# Side-chain changes in a minibinder against a MOSC domain protein

A phenylalanine set in a proline-containing loop marked the binding site on the target, a MOSC domain-containing protein from Alphaproteobacteria. The site also held a tyrosine and several arginines and lysines.

Target sequence: MGILLGIARHAFPKAPMELIDRAVVTCEEGIHGDYRGAMKRKPYKRQMTLIERSDWAAALAEIGESIGWEERRSNLLIDQFDLPQVPGTLLRIGADVVLEITRETDPCERMEALAPGLKAALLPDWRGGACAMVRQGGVIAVGDQIRIEETWTSPSERSTTSAMSTAAASSFARI

Starting binder, 81 residues: EVERLARALEEGDDPEEFELIRSMVRDPEFRDFFDERYEEEFGEGEEVDDDQEFDSYYEQVIVEFFEYEERHGRGRFRFRR

The predicted pose of the binder on its target:
């Protein structure tokens, strides 16, 4: 059982990160007001990024620094959660939002510019975080529960699957 | 004004300039403008994997949108100082 500790967005590549307590999330835009999330084409594998508080803290401890997580420029700070390092993992955040983990978020030279050794400290075990795409939208807020979603069908697939299941049951009954 | 915008995107540190840019990129017309240019440049449904290439292109479109708005005389996005 995990918890959402922080939400951040930025309007353009070099904009300062905006820390927010609540966000609208859609499949079309990711976090509303975030520039990277707003891609019309699918799939977009880096629509949203997450970092674990423990991983960030561990990297900082190795280099003896104190730097706010928003300097990692991730969208979500998650806690009390050991994110599986498995692309395709589905996360539910709060009541409605479902994210699909797509890949590791590789630390870049920007991290080394923040502090010597930070890039290397973020490399082990996906400490630099994970990328995701939005599979189901909704509203998220700081304090929301995070869990792995074992089975999930998209709203459009759910409607199609339900209709097919009903039709298939009728066909089988005629045998 | 265009030169000031370009400088703000590359090396700006002025909160008022950031607020103007934020208002432009969050305008619904910017999103449509960006998507049309993106599809023409890279193709429908294509993802640009290089973060620097994508970010540079995004900033280029911000400048193009600002110029478009000025040419059409709408006055919605202006520096105050």
């Amino acid at each position: 059982m995990g918890i959402l500790l922080g939400i951040a967005r930025h309007a353009f590549p070099k904009a300062p990160m905006e820390l927010i307590d609540r966000a609208v999330v859609t499949c079309e835009e990711g976090i509303h007001g975030d520039y990277r999330g707003a891609m019309k084409r699918k799939p977009y594998k880096r629509q949203m990024t997450l970092i674990e508080r423990s991983d960030w803290a561990a990297a900082l401890a190795e280099i003896g620094e104190s730097i706010g997580w928003e300097e990692r420029r991730s969208n979500l700070l998650i806690d009390q959660f050991d994110l599986p390092q498995v692309p395709g993992t589905l996360l539910r955040i709060g009541a409605d939002v479902v994210l699909e983990i797509t890949r590791e978020t590789d630390p870049c030279e920007r991290m080394e510019a923040l502090a010597p050794g930070l890039k290397a400290a973020l490399l082990p075990d996906w400490r630099g975080g994970a990328c995701a795409m939005v599979r189901q939208g909704g509203v998220i807020a700081v304090g929301d529960q995070i869990r792995i979603e074992e089975t999930w069908t998209s709203p459009s697939e759910r409607s199609t699957t339900s209709a097919m299941s009903t039709a298939a049951a009728s066909s089988f009954a005629r045998i | 004004e265009v030169e000031r915008l370009a400088r703000a995107l590359e090396e700006g540190d002025d909160p008022e300039e950031f607020e103007l840019i934020r208002s432009m990129v969050r305008d619904p017309e910017f999103r449509d403008f960006f998507d049309e240019r993106y599809e023409e440049e890279f193709g429908e449904g294509e993802e640009v994997d290089d973060d620097q290439e994508f970010d540079s292109y995004y900033e280029q479109v911000i400048v193009e949108f600002f110029e478009y708005e000025e040419r059409h005389g709408r006055g919605r996005f202006r520096f105050r100082r």

All structures and binding outcomes were computed rather than measured. Each variant of the binder was compared with the parent sequence, the best design up to that point.

## 1. p.Ile21Phe + p.Phe54Trp + p.Asp55Leu

These changes were predicted to disfavor complex formation, and no reliable pose emerged. Binder Ile21 in helix 2 had rested against target Phe12. In helix 4, Phe54 had contacted target Tyr35, Arg36 and Met39, while Asp55 had hydrogen-bonded to target Tyr35 and paired with Arg36. Leucine could form neither polar bond, and the larger rings may have crowded the interface.

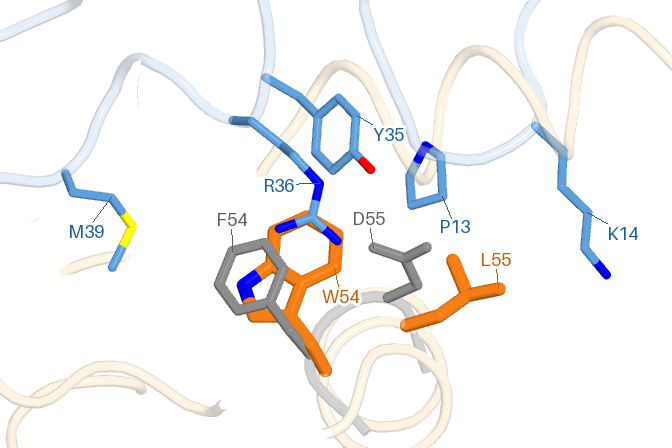
Changes p.Asp55Leu + p.Phe54Trp on the parent pose near target Tyr35 and Arg36, with old side chains gray, new ones orange and target residues blue. Dashes in these pictures mark polar contacts in a single prediction; the text follows the consensus of the predictions, so the two can differ.

## 2. p.Asp35Glu + p.Asp51Ser + p.Glu59Phe

Where these changes were made, predicted affinity slipped and the binder's placement became uncertain. Binder Asp35 had touched target Lys40, and Glu59 target Pro13. Asp51 in helix 4 had formed salt bridges with target Arg36 and Arg46, so losing its charge was a plausible cause, though not an isolated one.

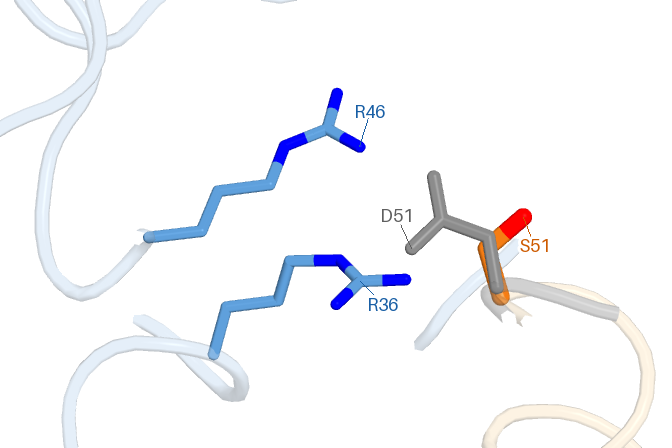
Change p.Asp51Ser on the parent pose, beside target Arg36 and Arg46.

## 3. p.Ile21Val + p.Glu46Ala + p.Ile62Pro

This combination appeared to impair modelled binding, leaving no dependable structure. Valine offered less surface to target Phe12, while binder Glu46 and Ile62 had only grazed the target. Proline, lacking a backbone amide hydrogen, may have disrupted helix 4.

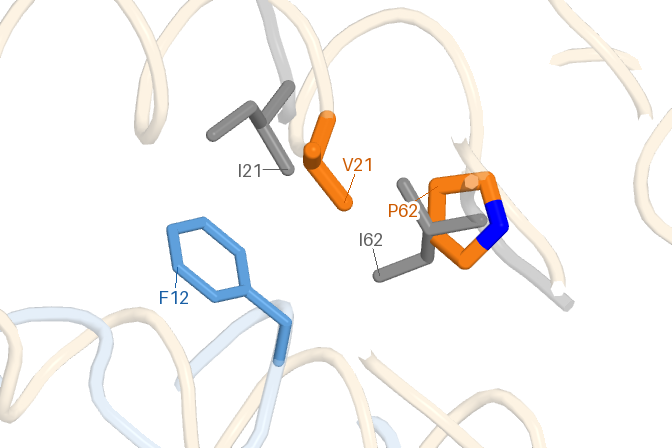
Changes p.Ile21Val + p.Ile62Pro on the parent pose, near target Phe12.

## 4. p.Arg22Trp + p.Arg31Val

The predicted outcome for engagement of the target was essentially no change. Binder Trp22 kept the contact with target Ala11 but gave up a salt bridge to Glu18, and binder Val31 settled against target Lys40. Gains and losses elsewhere may have balanced, and the starting sequence remained the parent.

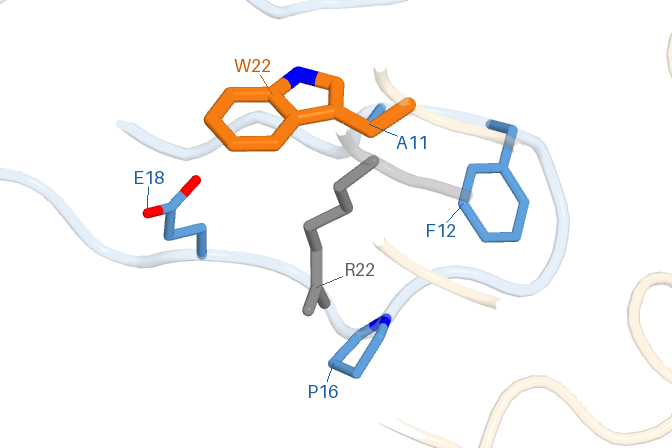
Change p.Arg22Trp near target Ala11 and Glu18.

## 5. p.Glu44Val + p.Asp49Arg

This variant was predicted to bind far more tightly than the parent sequence. Neither binder loop position had made a steady contact, and Val44 still made none. Arg49, however, formed a salt bridge with target Asp106 and lay against target Arg103 despite their like charges. Its length and positive charge probably helped, although Val44 could also have contributed. Both changes were carried forward.

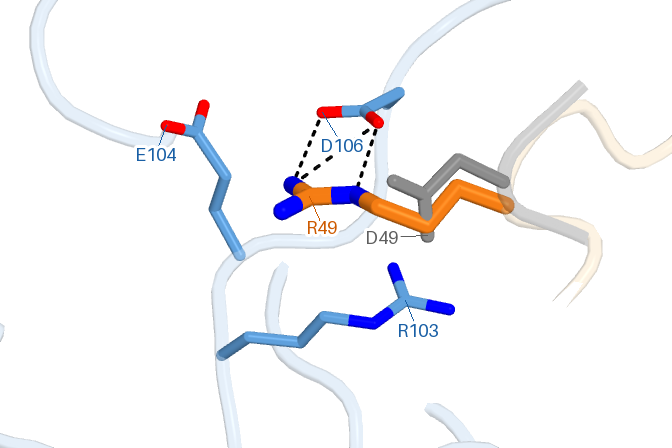
Change p.Asp49Arg near target Arg103 and Asp106, with the old binder laid onto the new pose.

## 6. p.Asp35Gln + p.Tyr57Phe

Carrying these changes, the binder was expected to attach much less firmly. Gln35 in helix 3 stayed against target Lys40 and added a hydrogen bond to its backbone, while binder Tyr38 lost its packing with target Arg41. Neither ring at binder position 57 made steady contact. The contacts did not explain so large a loss.

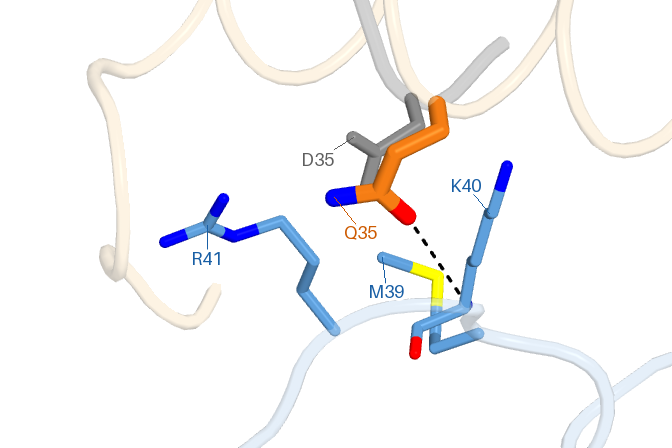
Change p.Asp35Gln beside target Met39, Lys40 and Arg41.

## 7. p.Phe18Tyr + p.Asp35Leu

This pair was predicted to strongly disfavor complex formation. Binder Tyr18 retained target Phe12 and Pro16 and added Ala15, while binder Leu35 touched target Met39 as well as Lys40. The salt bridge from binder Asp32 to target Lys40 disappeared. A hydroxyl in a nonpolar patch, or less negative charge near the lysine, may have outweighed the added packing.

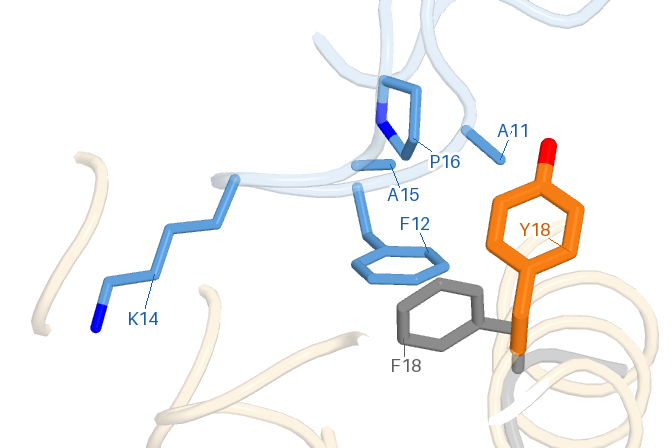
Change p.Phe18Tyr against target Phe12, Ala15 and Pro16.

## 8. p.Phe18Ile + p.Asp51Thr

With these changes, computed affinity fell sharply, and the binder could not be placed reliably. Isoleucine removed the ring that had met target Phe12 and Pro16, and neutral threonine could not replace the salt bridges to target Arg36 and Arg46. Either loss could have been responsible.

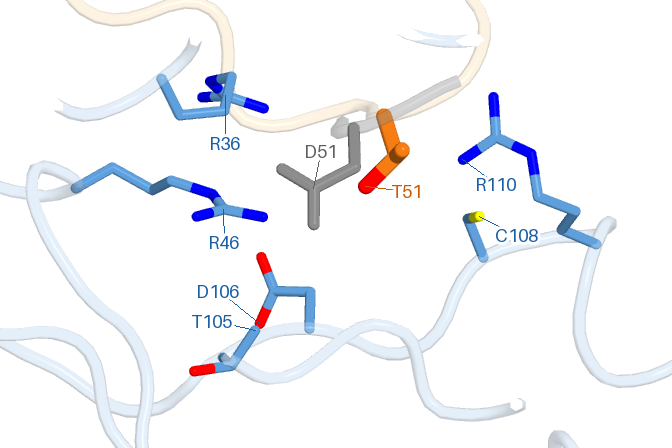
Change p.Asp51Thr on the parent pose, near target Arg36 and Arg46.

## 9. p.Leu9Trp + p.Asp51Glu

These changes appeared to impair modelled binding severely, and the pose was uncertain. Binder Leu9 in helix 1 had only brushed target Lys14. Glu51 preserved the charge facing target Arg36 and Arg46 but added a methylene group, suggesting that reach mattered too, unless the bulky tryptophan caused the loss.

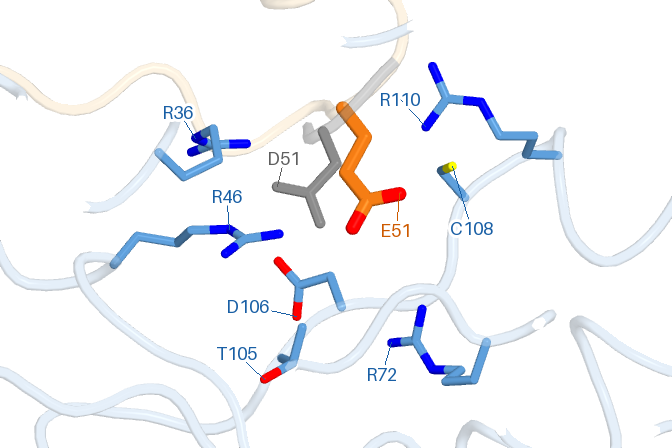
Change p.Asp51Glu on the parent pose, near target Arg36, Arg46 and Arg110.

## 10. p.Pro28Glu + p.Asp35Gln + p.Glu39Asp

The computed outcome of these helix 3 changes was a loss of engagement. Binder Gln35 hydrogen-bonded to the backbone of target Lys40, and Asp39 gained a salt bridge with target Arg41. Binder Glu28, like the proline before it, found no steady partner. These apparently favorable contacts left the decline unexplained.

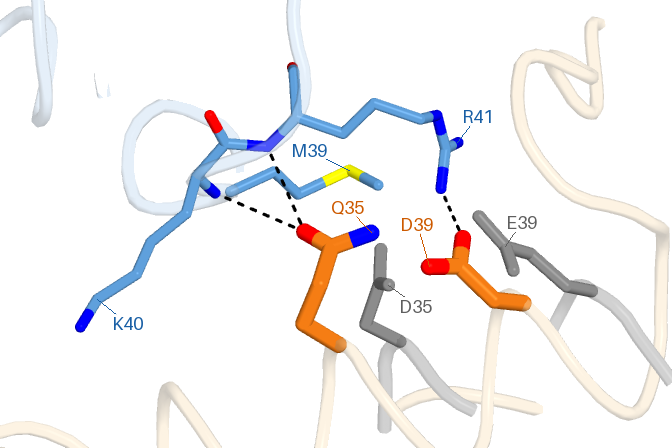
Changes p.Asp35Gln + p.Glu39Asp beside target Lys40 and Arg41.

## 11. p.Glu36Arg + p.Arg49Asp + p.Tyr58Phe

This variant was predicted to bind less tightly than the parent sequence. Binder position 36 stayed out of contact, and Phe58 added target Phe12 and Met39 to its existing neighbors, Pro13 and Tyr35. Binder Asp49 paired with target Arg103, but the bridge to target Asp106 was gone, possibly costing more than the new contacts returned.

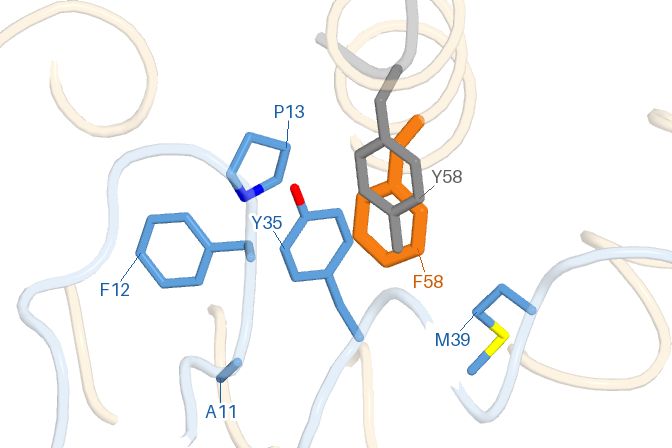
Change p.Tyr58Phe among target Phe12, Pro13, Tyr35 and Met39.

## 12. p.Arg49Ile + p.Asp51Gly + p.Glu59Phe

Carrying this set, the binder was expected to attach far less firmly, and no trustworthy pose was obtained. The charges that had paired with target Asp106, Arg36 and Arg46 were removed together, a likely source of the loss. Glycine may also have loosened helix 4, where Glu59 had contacted target Pro13 and Lys14.

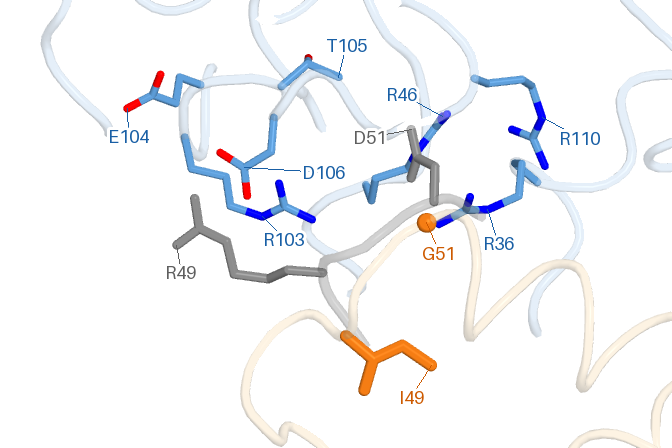
Changes p.Asp51Gly + p.Arg49Ile on the parent pose, near target Arg36, Arg46 and Asp106.

## 13. p.Phe18Val + p.Arg49Tyr + p.Asp55Glu

In the prediction, these changes strongly disfavored complex formation and left the pose unresolved. Binder Asp55 had hydrogen-bonded to target Tyr35 and paired with Arg110, an arrangement that longer glutamate might have strained. Losing the binder's Phe18 ring or Arg49 charge was an equally plausible cause.

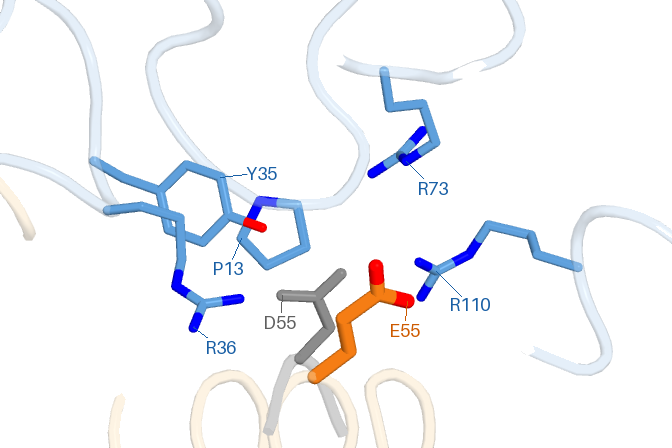
Change p.Asp55Glu on the parent pose, near target Pro13, Tyr35 and Arg110.

## 14. p.Asp35Glu + p.Arg49Asp

Where this pair was introduced, predicted affinity dropped steeply. Binder Glu35 still lay against target Lys40, but Asp49 had no bridge to target Asp106 and scarcely reached Arg103. As in variant 11, the result suggested a preference for arginine at position 49 without isolating it.

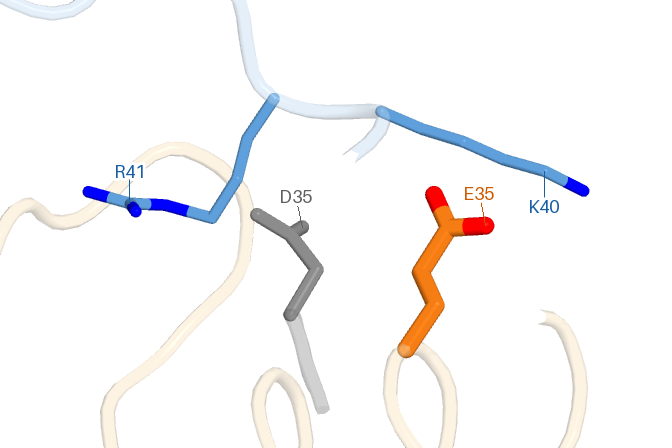
Change p.Asp35Glu beside target Lys40 and Arg41.

## 15. p.Pro28Glu + p.Val61Ala

These changes appeared to improve modelled binding. Where binder Pro28 had lacked a partner, Glu28 formed a salt bridge with target Lys40, one it had not made in variant 10. That pairing may have helped. Binder position 61 made no steady contact before or after, although an indirect effect remained possible. Both changes joined the parent sequence.

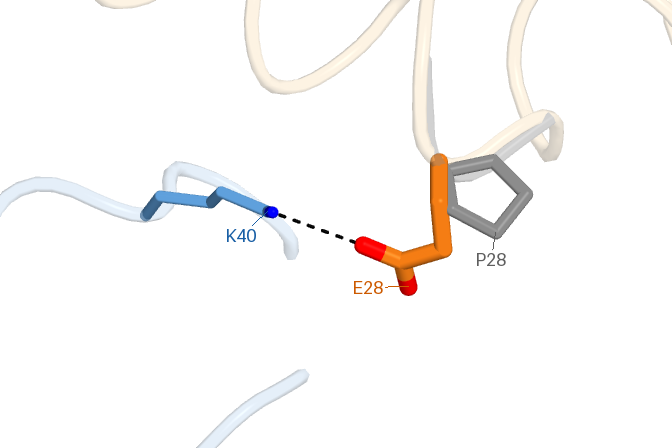
Change p.Pro28Glu beside target Lys40.

## 16. p.Asp51Glu + p.Phe54Tyr + p.Tyr58Gln

The predicted outcome for engagement was a large loss, with no reliable pose. Binder Phe54 had rested on target Arg36 and Met39, and Tyr58 on target Pro13 and Tyr35. More polar replacements may have weakened this packing, while Glu51 again lengthened the side chain facing target Arg36 and Arg46.

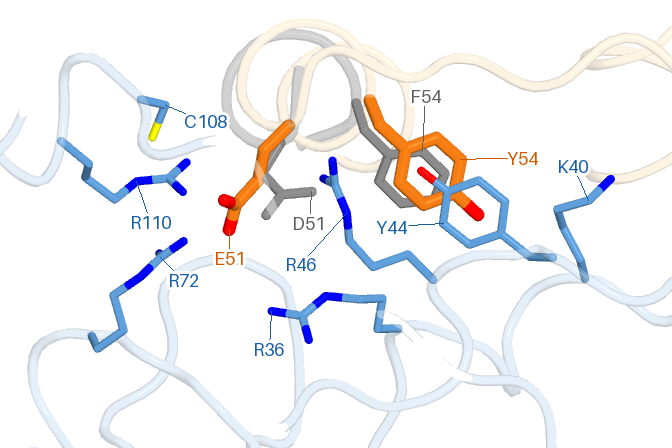
Changes p.Asp51Glu + p.Phe54Tyr near target Arg36, Tyr44 and Arg46.

## 17. p.Asp35Gln + p.Glu39Asp + p.Tyr57Phe

This variant was predicted to bind more tightly than the parent sequence, and its changes were kept. Binder Asp35 had hydrogen-bonded to the backbone of target Arg41, whereas Gln35 reached that of Lys40 too. Binder Asp39 turned a glancing contact with target Arg41 into a salt bridge, while position 57 remained out of contact. Binder Phe34, Tyr38 and Val44 gained packing against target Ala38, Met39 and Arg41, respectively.

Each change had appeared in a losing combination, variant 6 or 10. Their value therefore seemed to depend on one another or on the background, which now held both Glu28 and Ala61.

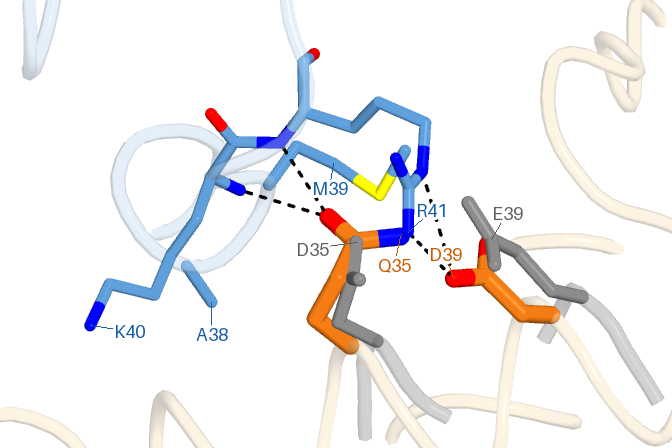
Changes p.Asp35Gln + p.Glu39Asp beside target Ala38, Met39, Lys40 and Arg41.

## The final design and the target's preferences

Variant 17 was the best overall and was predicted to bind far better than the start, with a confidently modelled interface. It carried p.Pro28Glu + p.Asp35Gln + p.Glu39Asp + p.Glu44Val + p.Asp49Arg + p.Tyr57Phe + p.Val61Ala.

Final sequence: EVERLARALEEGDDPEEFELIRSMVRDEEFRDFFQERYDEEFGVGEEVRDDQEFDSFYEQAIVEFFEYEERHGRGRFRFRR

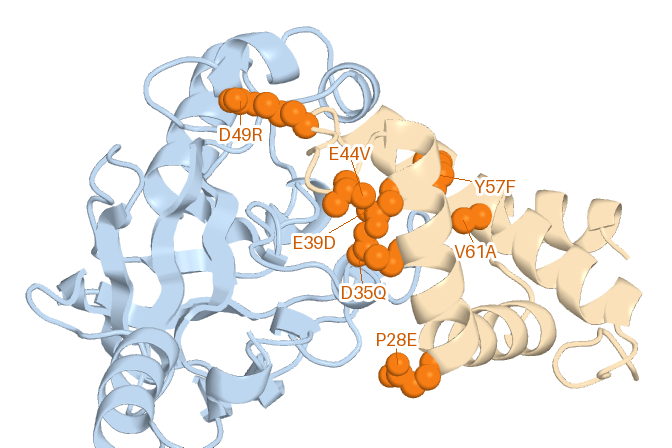
The final complex, with the target pale blue, the binder pale orange and side chains differing from the start as orange spheres.

Because changes always came in groups, preferences at single positions remained inferences. The predictions favored short acidic side chains on binder helix 4: Asp51 for target Arg36 and Arg46, and Asp55 for target Tyr35 and Arg110. They favored nonpolar and aromatic packing, with binder Phe18 and Ile21 on target Phe12, and binder Phe54 and Tyr58 around target Tyr35. A long, positive side chain at binder position 49 suited target Asp106. Along helix 3, Glu28, Gln35 and Asp39 complemented target Lys40 and Arg41, but only in some combinations.

The predictions argued against replacing binder Asp51, even with glutamate, against substituting Phe18, Phe54, Asp55 or Tyr58, and against giving up Arg49 or placing proline within helix 4. They also cautioned against judging a change by added contacts alone.